Mutating a nanobody against Bacteriocin-protection, YdeI or OmpD-Associated

The target is the Actinomycetes protein Bacteriocin-protection, YdeI or OmpD-Associated, or possibly one domain of it.

Target sequence: MNEITARNAAEWEAWLAAHHDTTKEVWIRTAKKHSGIESIRPDEATEVALCFGWIDSHRRRVDETWFLQRYSPRRKGSHWSAANLTLAAQLIAAGRMRPAGLAEFTRAR

Starting nanobody, numbered sequentially like the target: QLQLVESGGGLVQAGGSMRLSCAASRNTVGYIVGWHRQAPGKQRELVAKILLESPYYADSVKGRFTISRDNTKNTVYLQMNSLKVEDTAVYYCAALDVLTGEEYWGQGTQVTVSS

This is the structural model for those sequences.
């Protein structure tokens, strides 16, 4: 299982910039909010993933402190949820979409 | 209210080139702008669309057509090369507001490719 940690959006973005076009999936080991451990929040991680044409999926409990959140490239032809279309449109308006994410959104809309 | 005006259509011989223009009444940065075409007796079909710098093409036109955008003129272009008789159609410019989902359409321009 390919597993990483990310303390914040910048670390996750750096990982995606280096691996988004060559890696098939990754699990982010994420600390629960009340642990006090610096860890990227799931909503931030999903936003950054969408900028690269990646999507969240399965989540797996580890213990009372940690869980794993899966991210993978969006499959060609996959359906976009209304929530993800809205989020993507907001990221485009904010100038945050990367070329890979923009291409997937343009294809789907 | 966004208005779209197509121009550049006409008669061209097979193998020739033509450029269509879609002039928008205002900035289209937040819109997917694209070209659809309808040949006699056929359903309207997507030809190409563009959002910011990211184009998308129907398989039937890949490598022959290029869509581009000039934001200083609020205009989207379709460069059509290596034209075939089957490219004959009325070409429509359309814009989709990515935030609201509202669609806007031009009135169309005729492209006729003769052999």
């Amino acid at each position: 299982m390919n597993e990483i940690t990310a303390r914040n959006a910048a670390e996750w973005e750096a990982w995606l910039a280096a691996h988004h076009d060559t890696t098939k999936e990754v699990w982010i080991r994420t600390a629960k909010k009340h642990s006090g451990i610096e860890s990227i929040r799931p909503d931030e991680a999903t936003e950054v993933a969408l900028c690269f044409g990646w999507i969240d999926s399965h989540r797996r409990r580890v213990d009372e402190t940690w869980f794993l959140q899966r991210y993978s490239p969006r499959r060609k032809g996959s359906h976009w949820s209304a929530a993800n279309l809205t989020l993507a449109a907001q990221l485009i308006a904010a100038g945050r979409m990367r070329p890979a994410g923009l291409a997937e959104f343009t294809r789907a809309r | 209210q966004l208005q779209l005006v197509e121009s550049g259509g006409g008669l061209v011989q097979a193998g020739g080139s033509m450029r269509l223009s879609c002039a928008a009444s205002r900035n289209t940065v937040g819109y997917i702008v694209g070209w659809h075409r309808q040949a006699p007796g056929k359903q309207r079909e997507l030809v190409a669309k563009i959002l910011l710098e990211s184009p998308y093409y129907a398989d039937s036109v890949k490598g022959r057509f290029t869509i581009s955008r000039d934001n200083t003129k609020n205009t989207v272009y379709l460069q059509m090369n290596s034209l075939k008789v089957e490219d004959t159609a009325v070409y429509y410019c359309a814009a989709l507001d990515v935030l609201t989902g509202e669609e806007y359409w031009g009135q169309g321009t005729q492209v006729t490719v003769s052999s």

The structures and changes in binding described here are all computed predictions, and none has been measured.

1. What does Glu53→Gly, in the binder's CDR2 loop, do to the starting design? The predicted effect is neutral, and the starting design is kept. Glu53 only grazes the target's Leu102, and glycine has no lasting contact with the target. The glutamate side chain appears to contribute little, so removing it costs little.

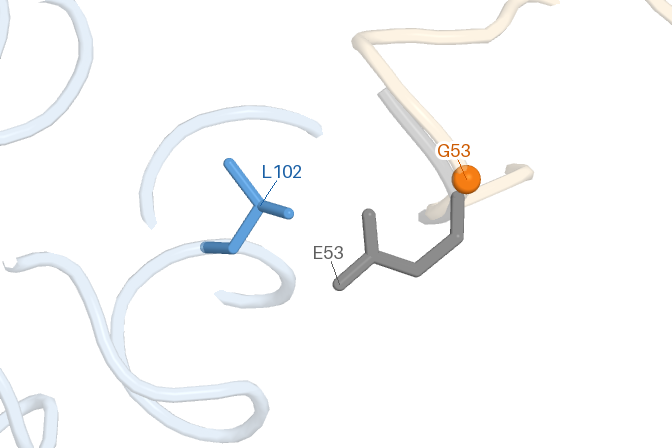
Binder mutation Glu53→Gly near target Leu102, with the old side chain in gray, the new one in orange and the target in blue. Here and below, any dashes link polar atoms that lie close in one sampled model; the description keeps to bonds found in a majority of the models.

2. What happens with glycine one position along, in the binder mutation Ser54→Gly? This candidate is predicted to bind far worse and is dropped. Ser54 rests against the target's Leu102, whereas the glycine candidate cannot be placed reliably on the target. Losing that small contact may matter, or glycine, which allows more backbone freedom than any other residue, may loosen CDR2 at this point.

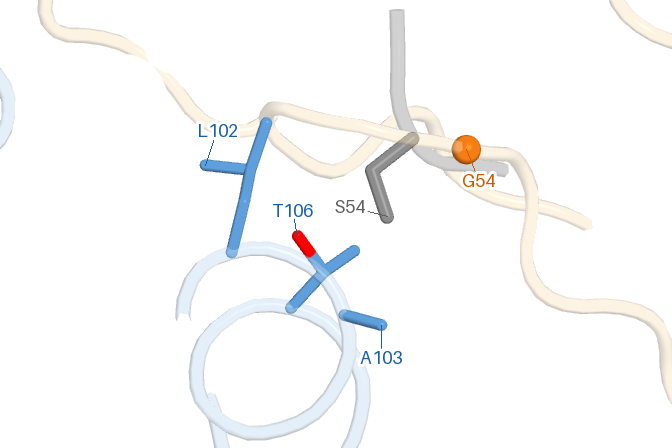
Binder mutation Ser54→Gly, overlaid on the earlier design's pose, with target Leu102, Ala103 and Thr106.

3. How does the binder fare with Ile32→Gln in CDR1? It comes out far behind in the prediction, so Ile32 stays. The isoleucine lies against the target's Arg109, and with glutamine the model finds no convincing arrangement of the complex. Arginine is charged at its tip but has a hydrocarbon stem, which a branched nonpolar side chain may support better than a flexible, polar one.

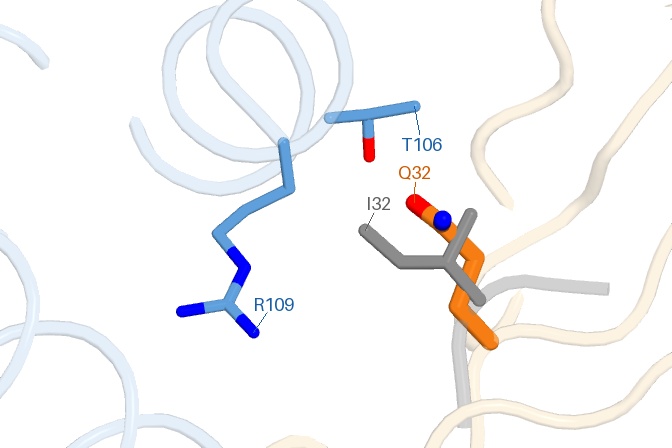
Binder mutation Ile32→Gln with target Thr106 and Arg109.

4. What is the effect of Val98→Ile in the binder's CDR3? The mutation is predicted to improve binding, and this candidate becomes the best design so far. Valine contacts the target's Phe105, while isoleucine keeps that contact and also reaches Ala89 and Ile92. These helical target residues form a nonpolar patch, and the extra carbon probably lets the binder cover more of it with the same kind of chemistry.

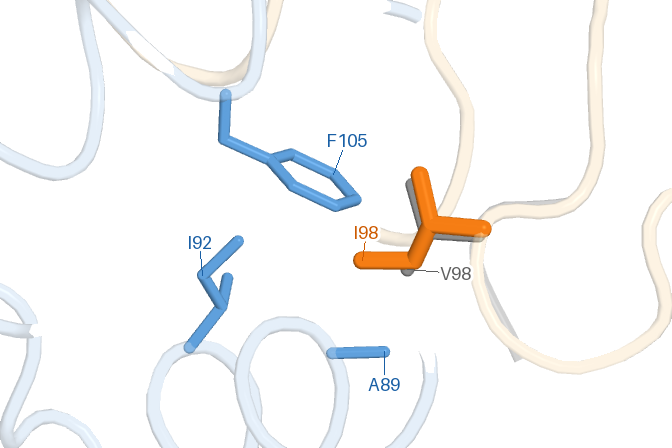
Binder mutation Val98→Ile with target Ala89, Ile92 and Phe105.

5. With Ile98 carried forward in the binder, what follows from Ile50→Tyr in CDR2? The predicted effect is strongly negative, and the mutation is discarded. Ile50 only brushes the target's Thr106, yet the tyrosine candidate has no dependable placement on the target. So faint a contact does not explain the loss. One possibility is that the bulky ring disturbs the neighbouring binder residues Lys49 and Leu51, both of which engage the target.

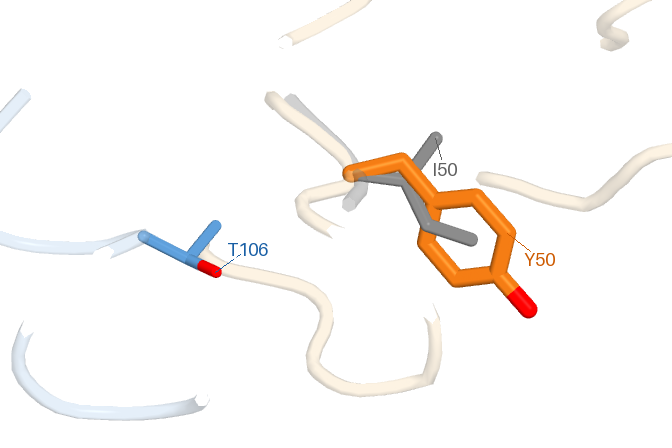
Binder mutation Ile50→Tyr, overlaid on the earlier design's pose, with target Thr106.

6. How does Tyr56→Gly, also in the binder's CDR2, compare with the best design so far? It is predicted to impair binding severely, and Tyr56 is retained. The tyrosine leans on the target's Arg107, and without it the modelled complex becomes uncertain. Glycine leaves no side chain to meet the arginine and may also make the backbone too mobile, so either effect could be responsible.

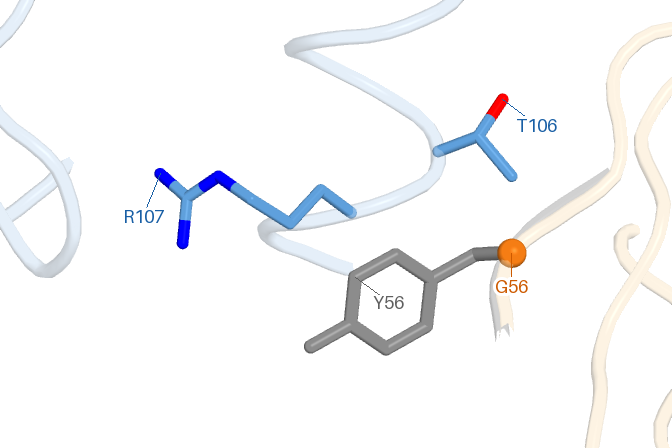
Binder mutation Tyr56→Gly, overlaid on the earlier design's pose, with target Thr106 and Arg107.

7. What does the binder's CDR3 mutation Gly101→Asn do? It comes out ahead in the prediction and joins Ile98 in the best design so far. Glycine makes only glancing contact with the target's Arg109, whereas asparagine forms a hydrogen bond to it. An amide oxygen is a good acceptor for the donor groups of arginine, so the new bond to this loop residue plausibly contributes to the gain.

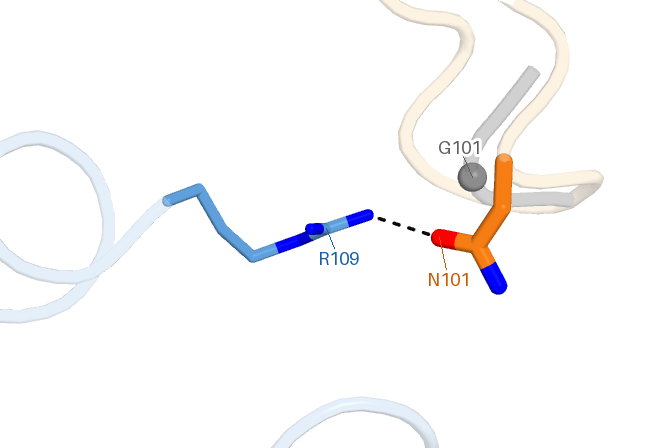
Binder mutation Gly101→Asn with target Arg109.

8. What if that binder side chain grows by one carbon, through Asn101→Gln? The candidate is predicted to bind worse, so Asn101 remains. Both amides form a hydrogen bond to the target's Arg109, and the contacts alone therefore do not explain the difference. The shorter asparagine may make the bond with better geometry, or give up less freedom of motion in doing so.

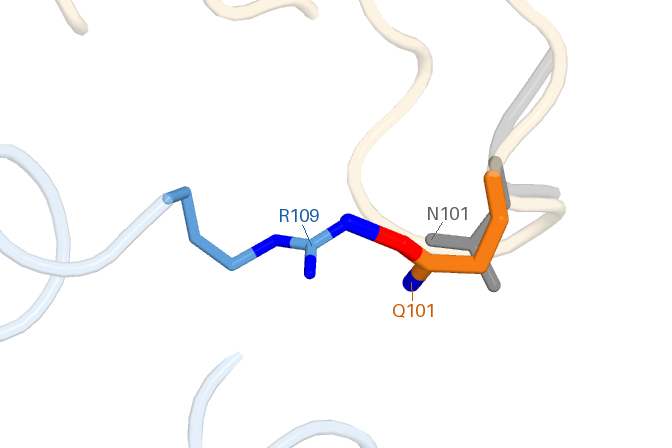
Binder mutation Asn101→Gln with target Arg109.

9. Where does Gly30→Leu, in the binder's CDR1, leave the design? The predicted effect is positive, and Leu30 is carried forward with Ile98 and Asn101. Glycine has no persistent contact with the target, but leucine reaches the target's Ala93. That alanine sits beside the patch already covered by the binder's Ile98, so leucine probably extends the buried nonpolar surface along the helix.

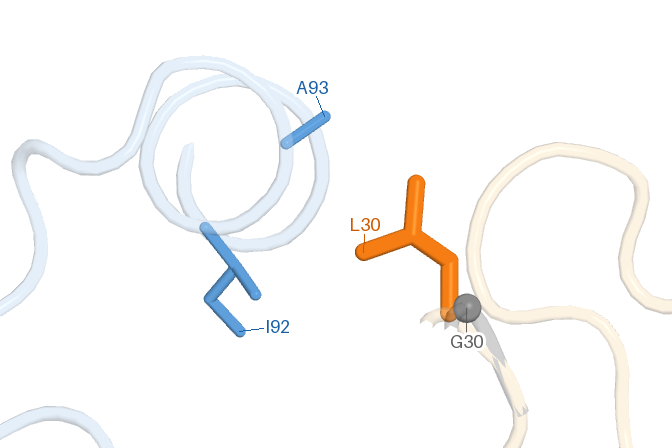
Binder mutation Gly30→Leu with target Ile92 and Ala93.

10. How does the binder respond to Pro55→Thr in CDR2? It comes out about level in the prediction, and the mutation is not adopted. Neither proline nor threonine holds a contact with the target. Next door, the binder's Ser54 gains a hydrogen bond and packing against the target's Thr106, perhaps because the loop shifts. New contacts in a model do not necessarily add up to a net benefit.

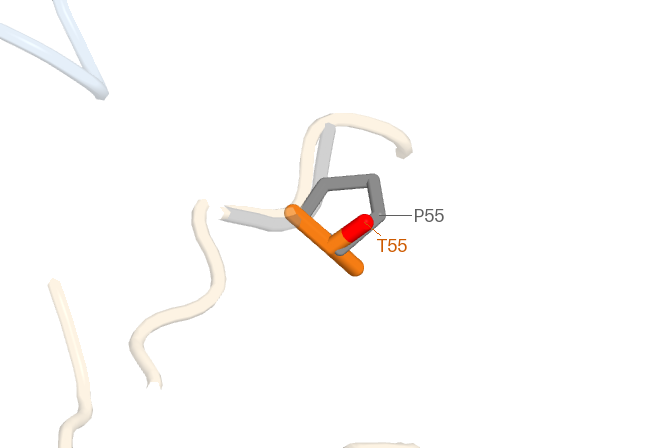
Close-up of binder mutation Pro55→Thr, with no target residue near enough to be drawn.

11. What comes of Lys49→Pro in the binder's CDR2? The candidate falls far behind in the prediction, and Lys49 is kept. In the best design so far, the lysine forms hydrogen bonds to the backbone of the target's Thr106, Arg107 and Arg109. With proline, no trustworthy bound arrangement emerges. A positively charged amino group suits the exposed carbonyl oxygens where a helix ends, so lysine probably acts as an anchor. Proline cannot donate these bonds and may also distort the binder's backbone.

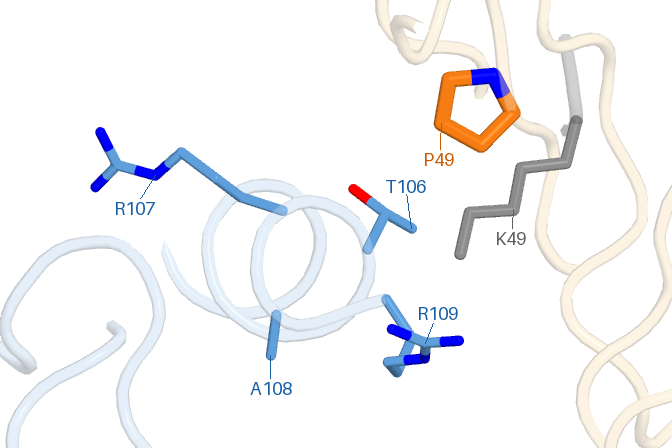
Binder mutation Lys49→Pro with target Thr106, Arg107, Ala108 and Arg109.

12. What is the result of Glu102→Ala in the binder's CDR3? Predicted binding is essentially unchanged, so the binder keeps its glutamate. Neither side chain engages the target in a sustained way. Although it follows Asn101 in the binder, this position seems to lie outside the working interface, where a loss of charge matters little.

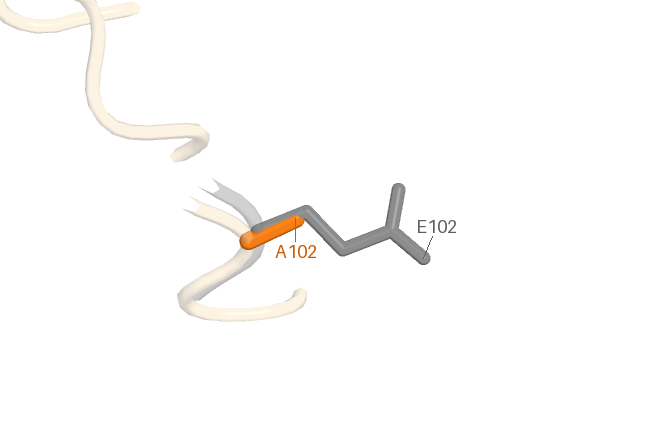
Close-up of binder mutation Glu102→Ala, with no target residue within drawing range.

13. How does Leu52→Met in the binder's CDR2 turn out? The candidate is predicted to bind about as well as the best design so far, which stays as it is. Leucine and methionine both sit against the target's Leu102. They are nonpolar and similar in size, which suggests that this contact does not depend on leucine's branched shape.

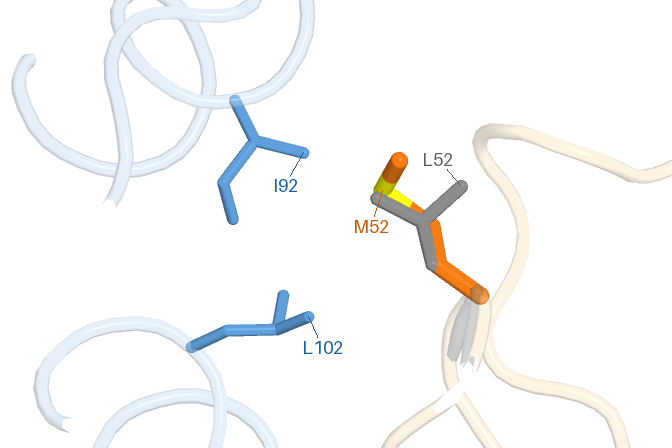
Binder mutation Leu52→Met with target Ile92 and Leu102.

14. What does Tyr56→Glu do in the binder's CDR2? Its predicted effect is neutral, and tyrosine stays. Glutamate preserves the packing against the target's Arg107, forms a salt bridge with it and also contacts the target's Thr106. The opposite charges are well matched, but their attraction may be offset by the cost of shedding water and of losing the ring's broad surface.

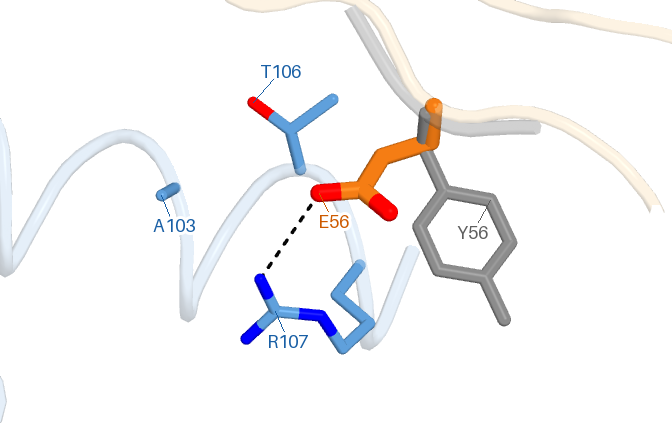
Binder mutation Tyr56→Glu with target Ala103, Thr106 and Arg107.

15. How does the binder do with Leu96→Gln in CDR3? The mutation is predicted to impair binding and is set aside. Leucine presses against the target's Arg109, while glutamine hardly reaches it. The backbone of the binder's Ile98 gains a hydrogen bond to that arginine, but this apparently does not compensate. As at binder position 32, nonpolar support for the arginine seems to serve better than a glutamine.

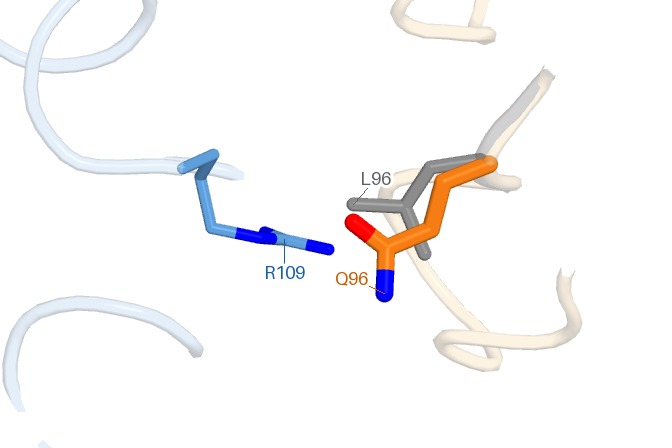
Binder mutation Leu96→Gln with target Arg109.

16. What about Tyr56→Leu in the binder's CDR2? It comes out roughly even in the prediction and is not taken up. Like tyrosine, leucine lies against the target's Arg107, although the binder's Lys49 loses its hydrogen bond to that residue's backbone. Tyrosine, glutamate and leucine all fare similarly here and glycine does not, so the position seems to need a substantial side chain more than any particular chemistry.

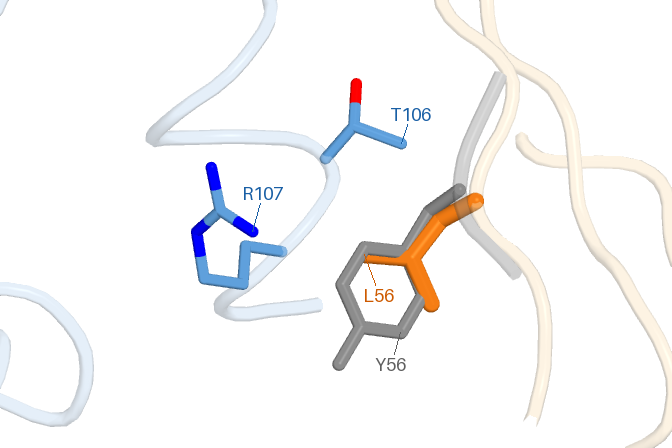
Binder mutation Tyr56→Leu with target Thr106 and Arg107.

The best design overall is candidate 9, which carries Gly30→Leu + Val98→Ile + Gly101→Asn. It is predicted to bind far better than the starting nanobody, and its interface is modelled with confidence.

Final sequence: QLQLVESGGGLVQAGGSMRLSCAASRNTVLYIVGWHRQAPGKQRELVAKILLESPYYADSVKGRFTISRDNTKNTVYLQMNSLKVEDTAVYYCAALDILTNEEYWGQGTQVTVSS

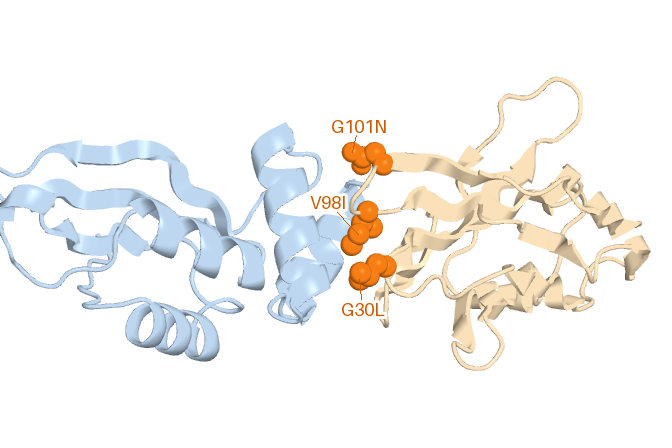
The whole final complex, with the target in pale blue, the binder in pale orange and the side chains that differ from the start as orange spheres.

The predictions favor a binder that covers the target's nonpolar helical surface with nonpolar side chains. The binder's Ile98 meets target Ala89, Ile92 and Phe105, its Leu30 meets target Ala93, and its Leu99 touches both alanines. In CDR2, Leu51, Leu52 and Ser54 gather around target Leu102, with methionine an equal alternative at position 52. The binder's Leu51 and Leu99 are never varied, so their roles rest on modelled contacts alone.

Where the target's helix ends, the predictions favor a mix of hydrogen bonds and packing. The binder's Lys49 bonds to the target backbone, and its Ile32 and Leu96 support target Arg109. Binder position 101 adds a hydrogen bond to that arginine, with asparagine preferred to glutamine. Facing target Arg107, binder position 56 accepts tyrosine, glutamate or leucine.

The binder changes that the predictions advise against are glycine at 54 or 56, proline at 49, tyrosine at 50, and glutamine at 32, 96 or 101. The mutations tried at binder positions 53, 55 and 102, which have little or no contact with the target, leave predicted binding about the same.